# Substitutions in a minibinder against cytochrome c

The target is cytochrome c from Dyadobacter luteus.

Target sequence: MKSIILLVVAASTGLAALQSGDNDELAKSISRGRALYQTNCISCHMPEGEGMEAVYPPLAGSDFVQEDSTDKVIRVVKFGVQGEIVVNGQVYNGMMPELGLDSVQVADVINFIKNSWGNESEIKYTTPAMVVKVTK

Starting binder sequence: SKLEKMEETSKEHLPKKKEFVKTAKEKGYSEEFQQVVRNHYKQQVENYKKLVVEVKEERKRLGLPQ

The two are predicted to dock like this:
């Protein structure tokens, strides 16, 4: 009886510590990402991520952002994009320039975007290691 | 060419960006943000002027019509 309780407590404590550490690191990343958004993104995607109709896609409520389960958002932020993309059923045909952010900054701004404005993103926590792995 | 596509896209978007600048106040954006978008629009106009020149020079190098 005591051995089973001890194993459960130890496992629970270990899981809680890992979850707490990850949440703290994500919160710090989001805070840095907010500042990066203000400097690099807001003039196009607007203060609430609403974008500009027919010109700049929304980030708030974006299926492109929320449904990304691989590296689509990393690729756009890291390298920019030119040409046609579809967001919430609307076609956007333009250019997003390469912003010159390093891998930590790319991860931070993505974490802000994916966790802001009520977004329910499939990937909630992007790391610099994930960004480094994405090549052109 | 890539430069020609960039110029055409910029030409399409500039009137929409200008209209946004004109209507940002009535849409409820802060005065500080209104200044951000005015400055951004000014830069986008300058970028477009540079693109027009670059496309013209590219076409000249390739022997294409001006």
């Amino acid at each position: 009886m005591k051995s089973i309780i001890l194993l459960v407590v130890a496992a629970s404590t270990g899981l809680a510590a890992l979850q707490s550490g990850d949440n703290d690191e994500l919160a710090k990343s989001i805070s840095r990402g907010r500042a990066l958004y203000q400097t690099n993104c807001i003039s196009c995607h607007m203060p609430e991520g609403e974008g500009m109709e027919a010109v700049y896609p929304p980030l708030a409520g974006s299926d492109f952002v929320q449904e990304d389960s691989t590296d689509k958002v990393i690729r756009v932020v890291k390298f920019g994009v030119q040409g046609e993309i579809v967001v919430n059923g609307q076609v956007y045909n333009g250019m997003m320039p390469e912003l010159g952010l390093d891998s930590v900054q790319v991860a931070d701004v993505i974490n802000f975007i994916k966790n802001s404005w009520g977004n329910e993103s499939e990937i909630k926590y992007t790391t610099p290691a994930m960004v480094v792995k994405v090549t052109k | 060419s890539k430069l020609e596509k960039m110029e055409e896209t910029s030409k399409e978007h500039l009137p929409k960006k200008k209209e946004f600048v004109k209507t940002a106040k009535e849409k409820g954006y802060s005065e500080e943000f209104q200044q951000v978008v005015r400055n951004h629009y000014k830069q986008q106009v300058e970028n477009y002027k540079k693109l027009v020149v670059e496309v013209k020079e590219e076409r000249k190098r390739l022997g294409l019509p001006q």

All structures described here, and every gain, loss or lack of effect, are computed rather than measured.

## Lys16→Leu

This mutant is superior to the starting design by the score and becomes the baseline. In the binder's first helix, Lys16 lies against target Ala54 and Val55, whereas leucine touches only Val55. The gain comes without a new contact, so it may reflect a better match between an uncharged side chain and the nonpolar valine.

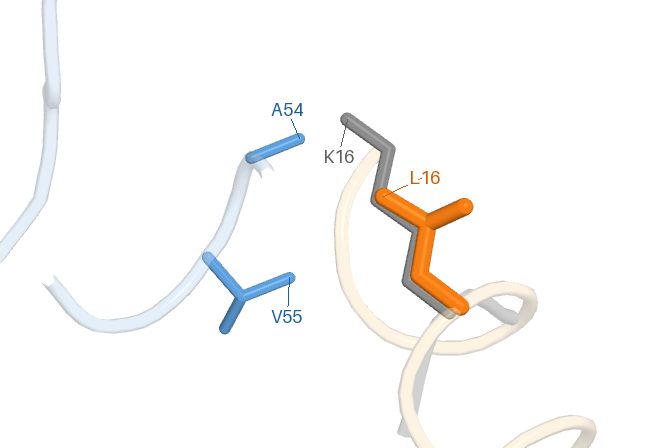
Lys16→Leu beside target Ala54 and Val55, with the old side chain gray, the new one orange and target residues blue. Only one of the repeated predictions is pictured each time, with dashes for its possible hydrogen bonds; the discussion ignores those that don't recur across predictions.

## Leu16→Phe, Phe20→Ala and Gln44→Leu

By the score, the combination is far inferior to the baseline. Before the change, binder Leu16 meets target Val55, binder Phe20 covers target Met46 and Met52, and binder Gln44 grazes target Tyr56. The mutant cannot be placed reliably on the target. Stripping an aromatic ring from the methionines is a plausible cause, but it cannot be separated from the other substitutions.

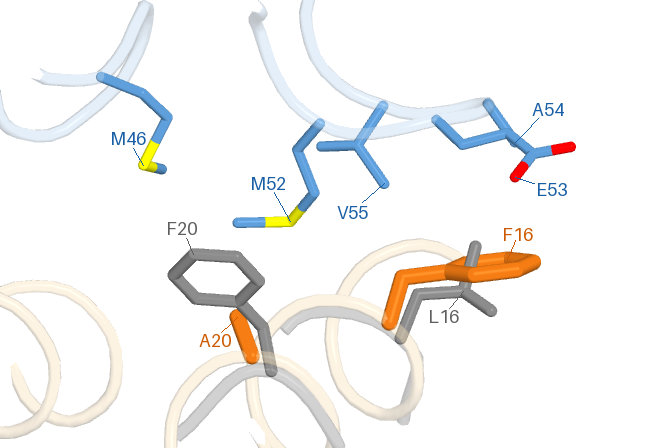
Leu16→Phe and Phe20→Ala, overlaid on the baseline pose near target Met46, Met52 and Val55.

## Leu16→Ala, Phe20→Val, Phe33→Met and Gln44→His

This mutant is also far inferior by the score. It shortens the side chains facing target Val55, Met46 and Met52, and replaces Phe33, which reaches from the binder's second helix to target Ile42, Met46 and Pro47. No dependable binding arrangement emerges, perhaps because too much nonpolar surface goes at once.

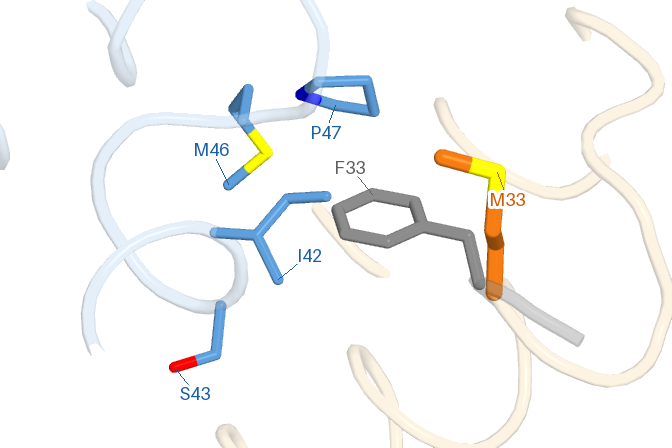
Phe33→Met, overlaid on the baseline pose near target Ile42, Met46 and Pro47.

## Phe33→Leu

The single substitution leaves the design far inferior by the score. With the ring gone from target Ile42, Met46 and Pro47, the binder's position becomes uncertain. Leucine is hydrophobic too, so the shape of the side chain appears to matter here.

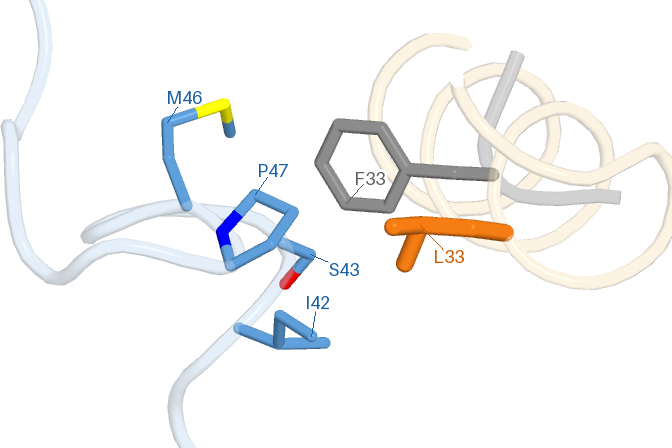
Phe33→Leu beside target Ile42, Ser43, Met46 and Pro47.

## His40→Tyr

Tyrosine here is far inferior by the score. In the baseline's second helix, His40 rests against target Ser43 and hydrogen-bonds to target Tyr56, while the mutant has no trustworthy pose. Tyrosine can also form hydrogen bonds, but its hydroxyl lies farther from the backbone, and the larger ring may not fit.

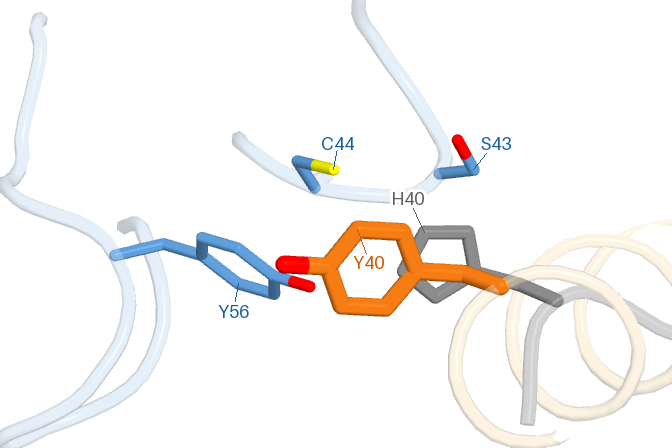
His40→Tyr, overlaid on the baseline pose near target Ser43, Cys44 and Tyr56.

## Lys2→Ser, His13→Phe and Phe33→Met

Together these are far inferior to the baseline by the score. Binder Lys2 only brushes target Gln82, while binder His13 sits against target Val55. The mutant gives no reliable complex. Losing the ring over target Ile42, Met46 and Pro47 may contribute, although methionine at position 33 is not tested alone.

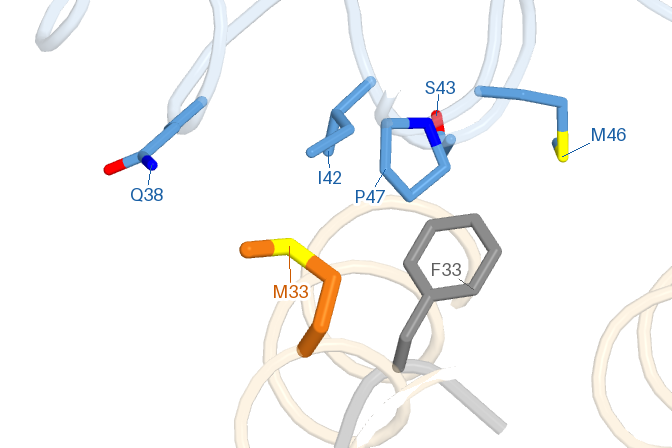
Phe33→Met among target Gln38, Ile42, Met46 and Pro47.

## His13→Tyr, Tyr29→His, Phe33→Ile and His40→Leu

The result is far inferior by the score. Tyr29, in the loop between the binder's helices, normally lies on target Pro47 and hydrogen-bonds to target Glu50. Histidine has a shorter reach, and leucine at position 40 cannot keep the hydrogen bond to target Tyr56. Either could matter, but the mutant's placement is unresolved and no single substitution can be blamed.

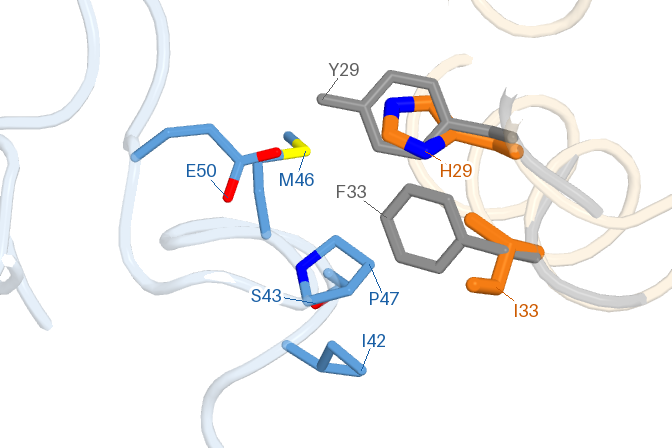
Phe33→Ile and Tyr29→His, overlaid on the baseline pose near target Ile42, Met46, Pro47 and Glu50.

## Met6→Ser, Thr9→Asn, His13→Leu and Lys17→Gly

By the score, this first-helix mutant is far inferior. In the baseline, Met6 contacts target Gln82 and Met95, Thr9 skims target Asn93 and Gly94, and His13 meets target Val55. Binder Lys17 runs along target Val55 and Tyr56 and hydrogen-bonds to the latter. No credible pose survives, possibly because serine and glycine remove packing surface and glycine also tends to destabilize helices.

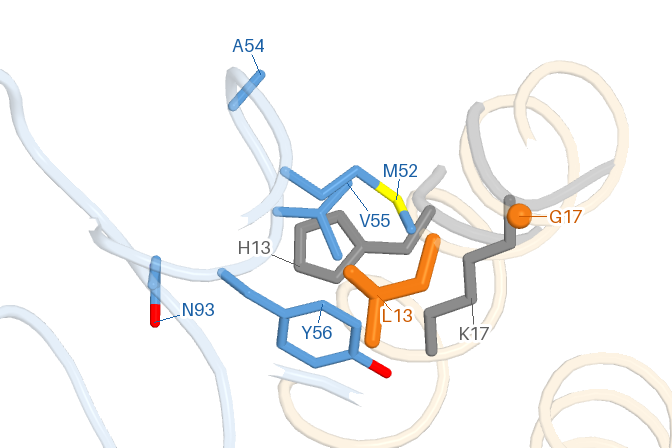
His13→Leu and Lys17→Gly, overlaid on the baseline pose near target Val55, Tyr56 and Asn93.

## Lys17→His

Histidine proves far inferior to lysine by the score. The contacts with target Val55 and Tyr56 give way to an uncertain placement. A short, polar ring may be a poor replacement for the flexible hydrocarbon stretch that lysine lays along these residues.

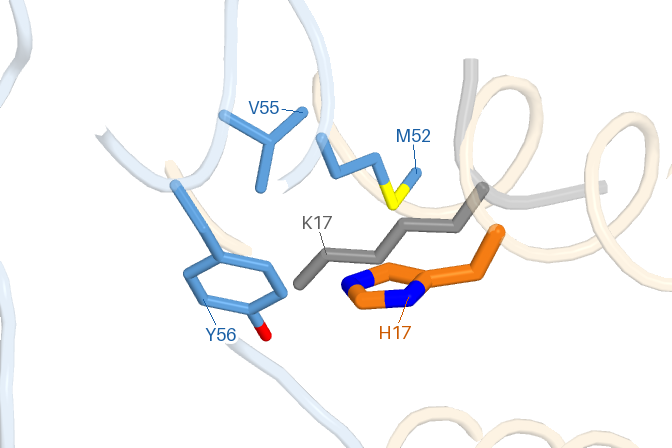
Lys17→His beside target Met52, Val55 and Tyr56.

## Phe33→Ile, Val36→Ile, Arg38→Lys and Glu57→Ala

This mutant is superior by the score, and all four substitutions join Leu16 in the baseline. Binder Ile33 keeps target Ile42 and Pro47 but loses target Met46, which binder Tyr29 and Val37 now touch. Binder Ile36 adds target Ile42 to the Ser43 contact that valine makes, and binder His40 now also packs against target Tyr56. Binder positions 38 and 57 make no lasting contact before or after.

The neighbours may compensate for the smaller residue at position 33, which would explain why isoleucine is tolerated here while leucine alone is not. The gain belongs to the group as a whole.

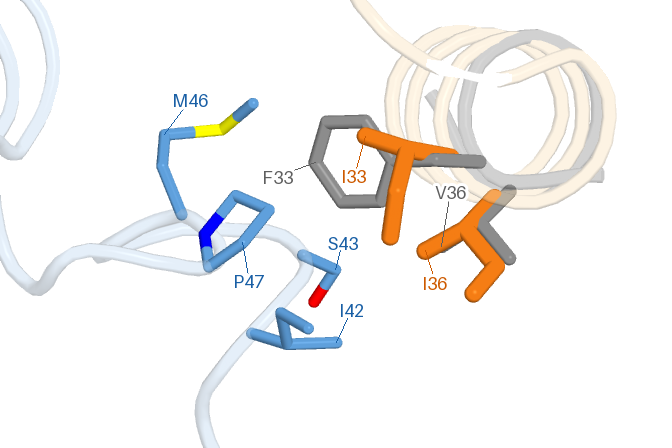
Phe33→Ile and Val36→Ile beside target Ile42, Ser43, Met46 and Pro47.

## Phe20→Tyr

Adding the hydroxyl makes the design inferior to the new baseline by the score. The ring still covers target Met46 and Met52 and now hydrogen-bonds to target Glu50. That glutamate also gains a salt bridge with binder Lys27 but loses its packing against binder Tyr29. The new polar contacts may not repay the disturbed loop packing or the cost of taking polar groups out of water.

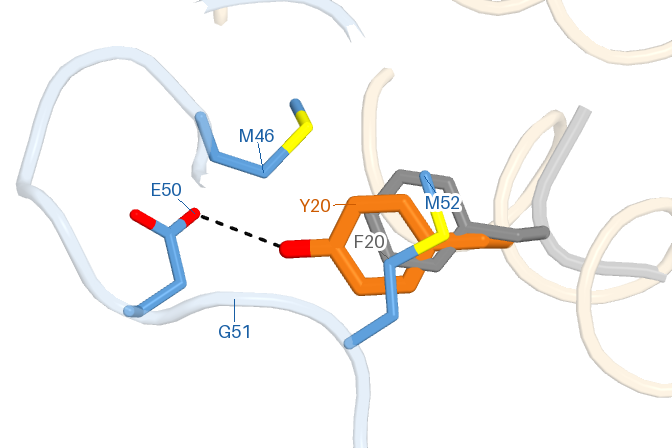
Phe20→Tyr beside target Met46, Glu50 and Met52.

## His40→Tyr with Ile33 and Ile36 present

On this baseline too, tyrosine is far inferior by the score. Binder His40 lies against target Ser43 and Tyr56 and hydrogen-bonds to the latter, whereas the mutant cannot be positioned with confidence. The same result in two backgrounds suggests a local limit on size or geometry.

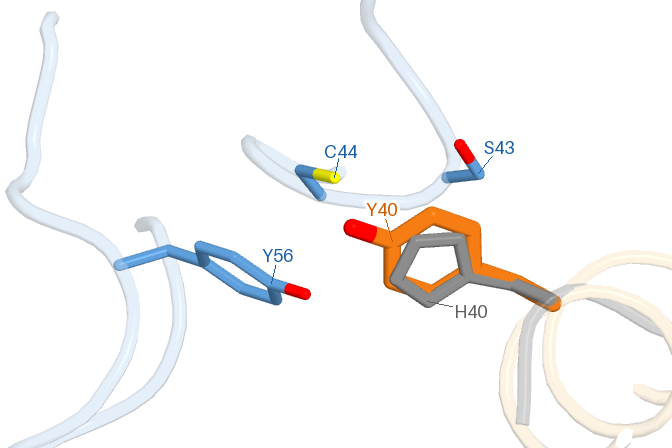
His40→Tyr, superposed on the baseline pose beside target Ser43, Cys44 and Tyr56.

## Lys17→Ile, Thr23→Asn and Ile33→Phe

By the score, this set is superior, and it is carried forward as the baseline. Binder Ile17 gives up the hydrogen bond to target Tyr56, stays against target Val55 and Tyr56, and adds target Met52. Restored Phe33 regains target Met46 as binder Tyr29 and Val37 release it. Binder position 23 has no persistent contact with either residue in place.

The lysine's hydrogen bond is therefore dispensable in this setting. Broader nonpolar packing is a likely source of the gain, though each substitution's share is unknown.

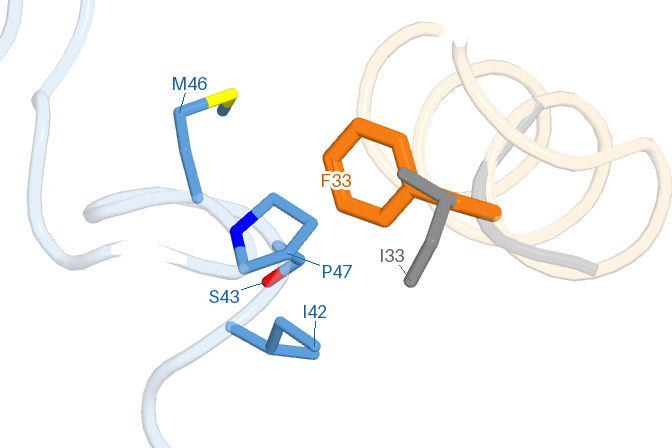
Ile33→Phe beside target Ile42, Ser43, Met46 and Pro47.

## Arg61→Ala

The mutant is about level with the baseline by the score and is not kept. Neither side chain, late in the binder's second helix, holds a contact with the target. Far from the substitution, binder Met6 picks up target Met95 with no evident benefit.

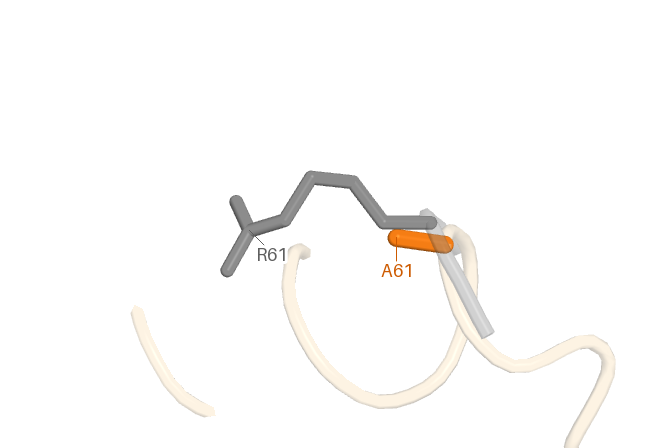
Arg61→Ala, with no target residue near enough to draw.

## Ile17→Val, Phe20→Leu, Phe33→Lys and Ile36→Leu

These substitutions give a design far inferior by the score. Binder Val17 retains only target Val55, and binder Leu20 only target Met52. Binder Lys33 keeps target Met46 and forms salt bridges with target Glu48 and Glu50, but leaves target Ile42 and Pro47. Binder Leu36 touches target Ser43 and Pro47, while binder Tyr29 loses both that proline and its hydrogen bond to target Glu50.

Elsewhere, binder Lys27 pairs with target Glu53, binder Val37 meets target Met46, and binder His40 hydrogen-bonds to the backbone of target Ser43. The added charge pairs seem unable to replace the lost hydrophobic packing.

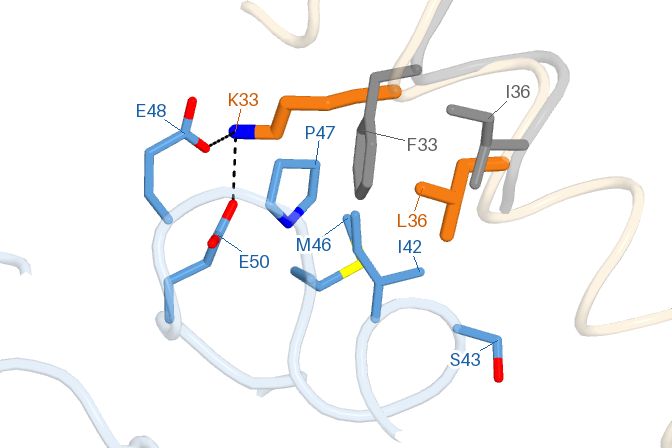
Phe33→Lys and Ile36→Leu near target Ile42, Pro47, Glu48 and Glu50, with the baseline binder overlaid on the new pose.

## Leu16→Tyr, Phe33→Tyr, Ile36→Phe and Val37→Met

This mutant comes out far inferior by the score. In the baseline, Leu16 meets target Val55, Phe33 covers the patch around target Met46, Ile36 contacts target Ser43, and Val37 lightly touches target Ser43 and Met52. Every replacement is larger, so crowding could explain why no convincing complex is predicted.

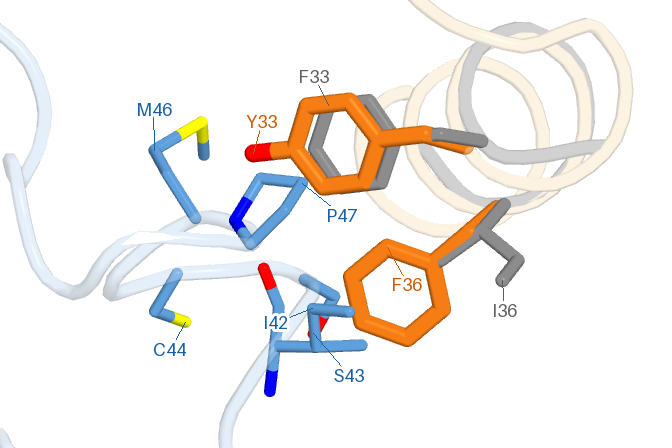
Phe33→Tyr and Ile36→Phe, overlaid on the baseline pose near target Ile42, Ser43, Met46 and Pro47.

## Lys2→His, Met6→Tyr, His13→Asn and Gln44→Trp

By the score, the mutant is far inferior to the baseline. Binder position 2 trades packing on target Gln82 for a hydrogen bond, and position 6 shifts from that glutamine to target Met95. Binder Asn13 stays on target Val55 but lacks the histidine's hydrogen bond to the backbone of target Asn93. Binder Trp44 hydrogen-bonds to target Tyr56, which loses its packing against binder His40. The losses at positions 13 and 40 may matter, but the contacts do not clearly explain so large a drop.

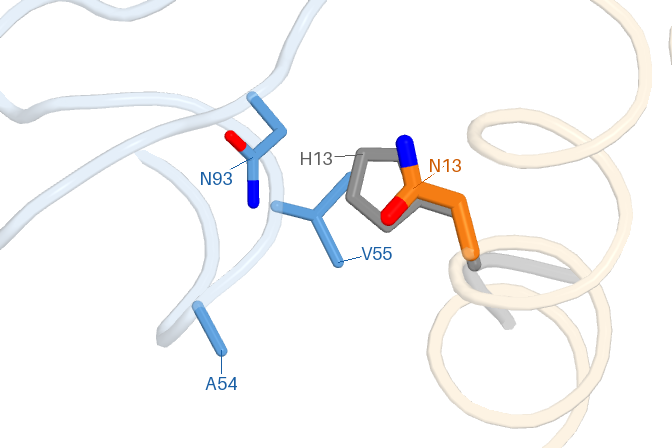
His13→Asn beside target Ala54, Val55 and Asn93.

## Glu26→Ala, Arg61→Ala and Leu62→Lys

Mutant and baseline are roughly equivalent by the score, so the baseline stands. None of these binder positions engages the target steadily, before or after. Binder Met6 again gains target Met95 without a clear effect.

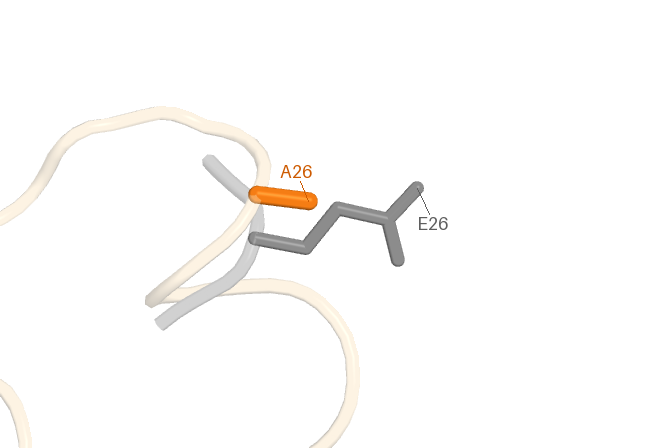
Glu26→Ala, with no target residue near enough to draw.

## The best design and what the predictions favor

The best design is the baseline reached with Lys17→Ile, Thr23→Asn and Ile33→Phe. It is far superior to the start by the score, and its interface is predicted with confidence. In all it carries Lys16→Leu, Lys17→Ile, Thr23→Asn, Val36→Ile, Arg38→Lys and Glu57→Ala, of which only the first is tested alone.

Final binder sequence: SKLEKMEETSKEHLPLIKEFVKNAKEKGYSEEFQQIVKNHYKQQVENYKKLVVEVKAERKRLGLPQ

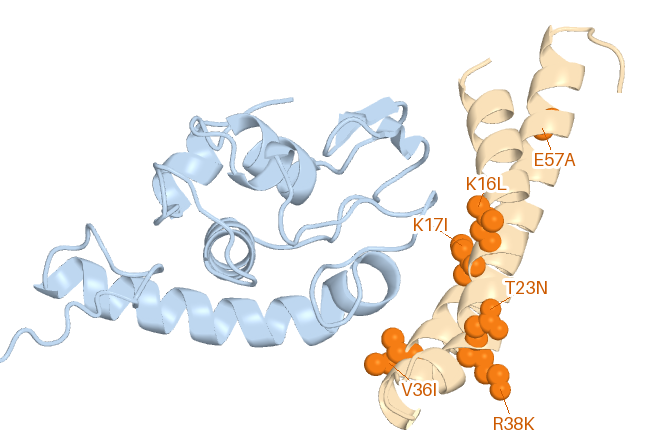
The final complex, with the target pale blue, the binder pale orange and side chains that differ from the start as orange spheres.

The predictions favor hydrophobic cover for target Ile42, Met46, Pro47, Met52, Val55 and Tyr56. On the binder, that means aliphatic residues at positions 16 and 17, as in Leu16 and Ile17, and phenylalanine at 20 and 33, with Ile36 alongside on target Ser43. Isoleucine can also serve at position 33, in a combination that includes Ile36.

Around this core, they favor keeping the binder's hydrogen-bonding rings: His40 to target Tyr56, Tyr29 to target Glu50, and His13 to the backbone of target Asn93. The case for His40 is the most direct, since the other two are changed only in groups.

The individual substitutions to avoid are those placing histidine at binder position 17, tyrosine at 20 or 40, or leucine at 33. The predictions also disfavor shrinking or enlarging several core side chains together, and exchanging nonpolar packing for salt bridges. The substitutions tried at binder positions 26, 61 and 62, which lack steady target contacts, make little difference.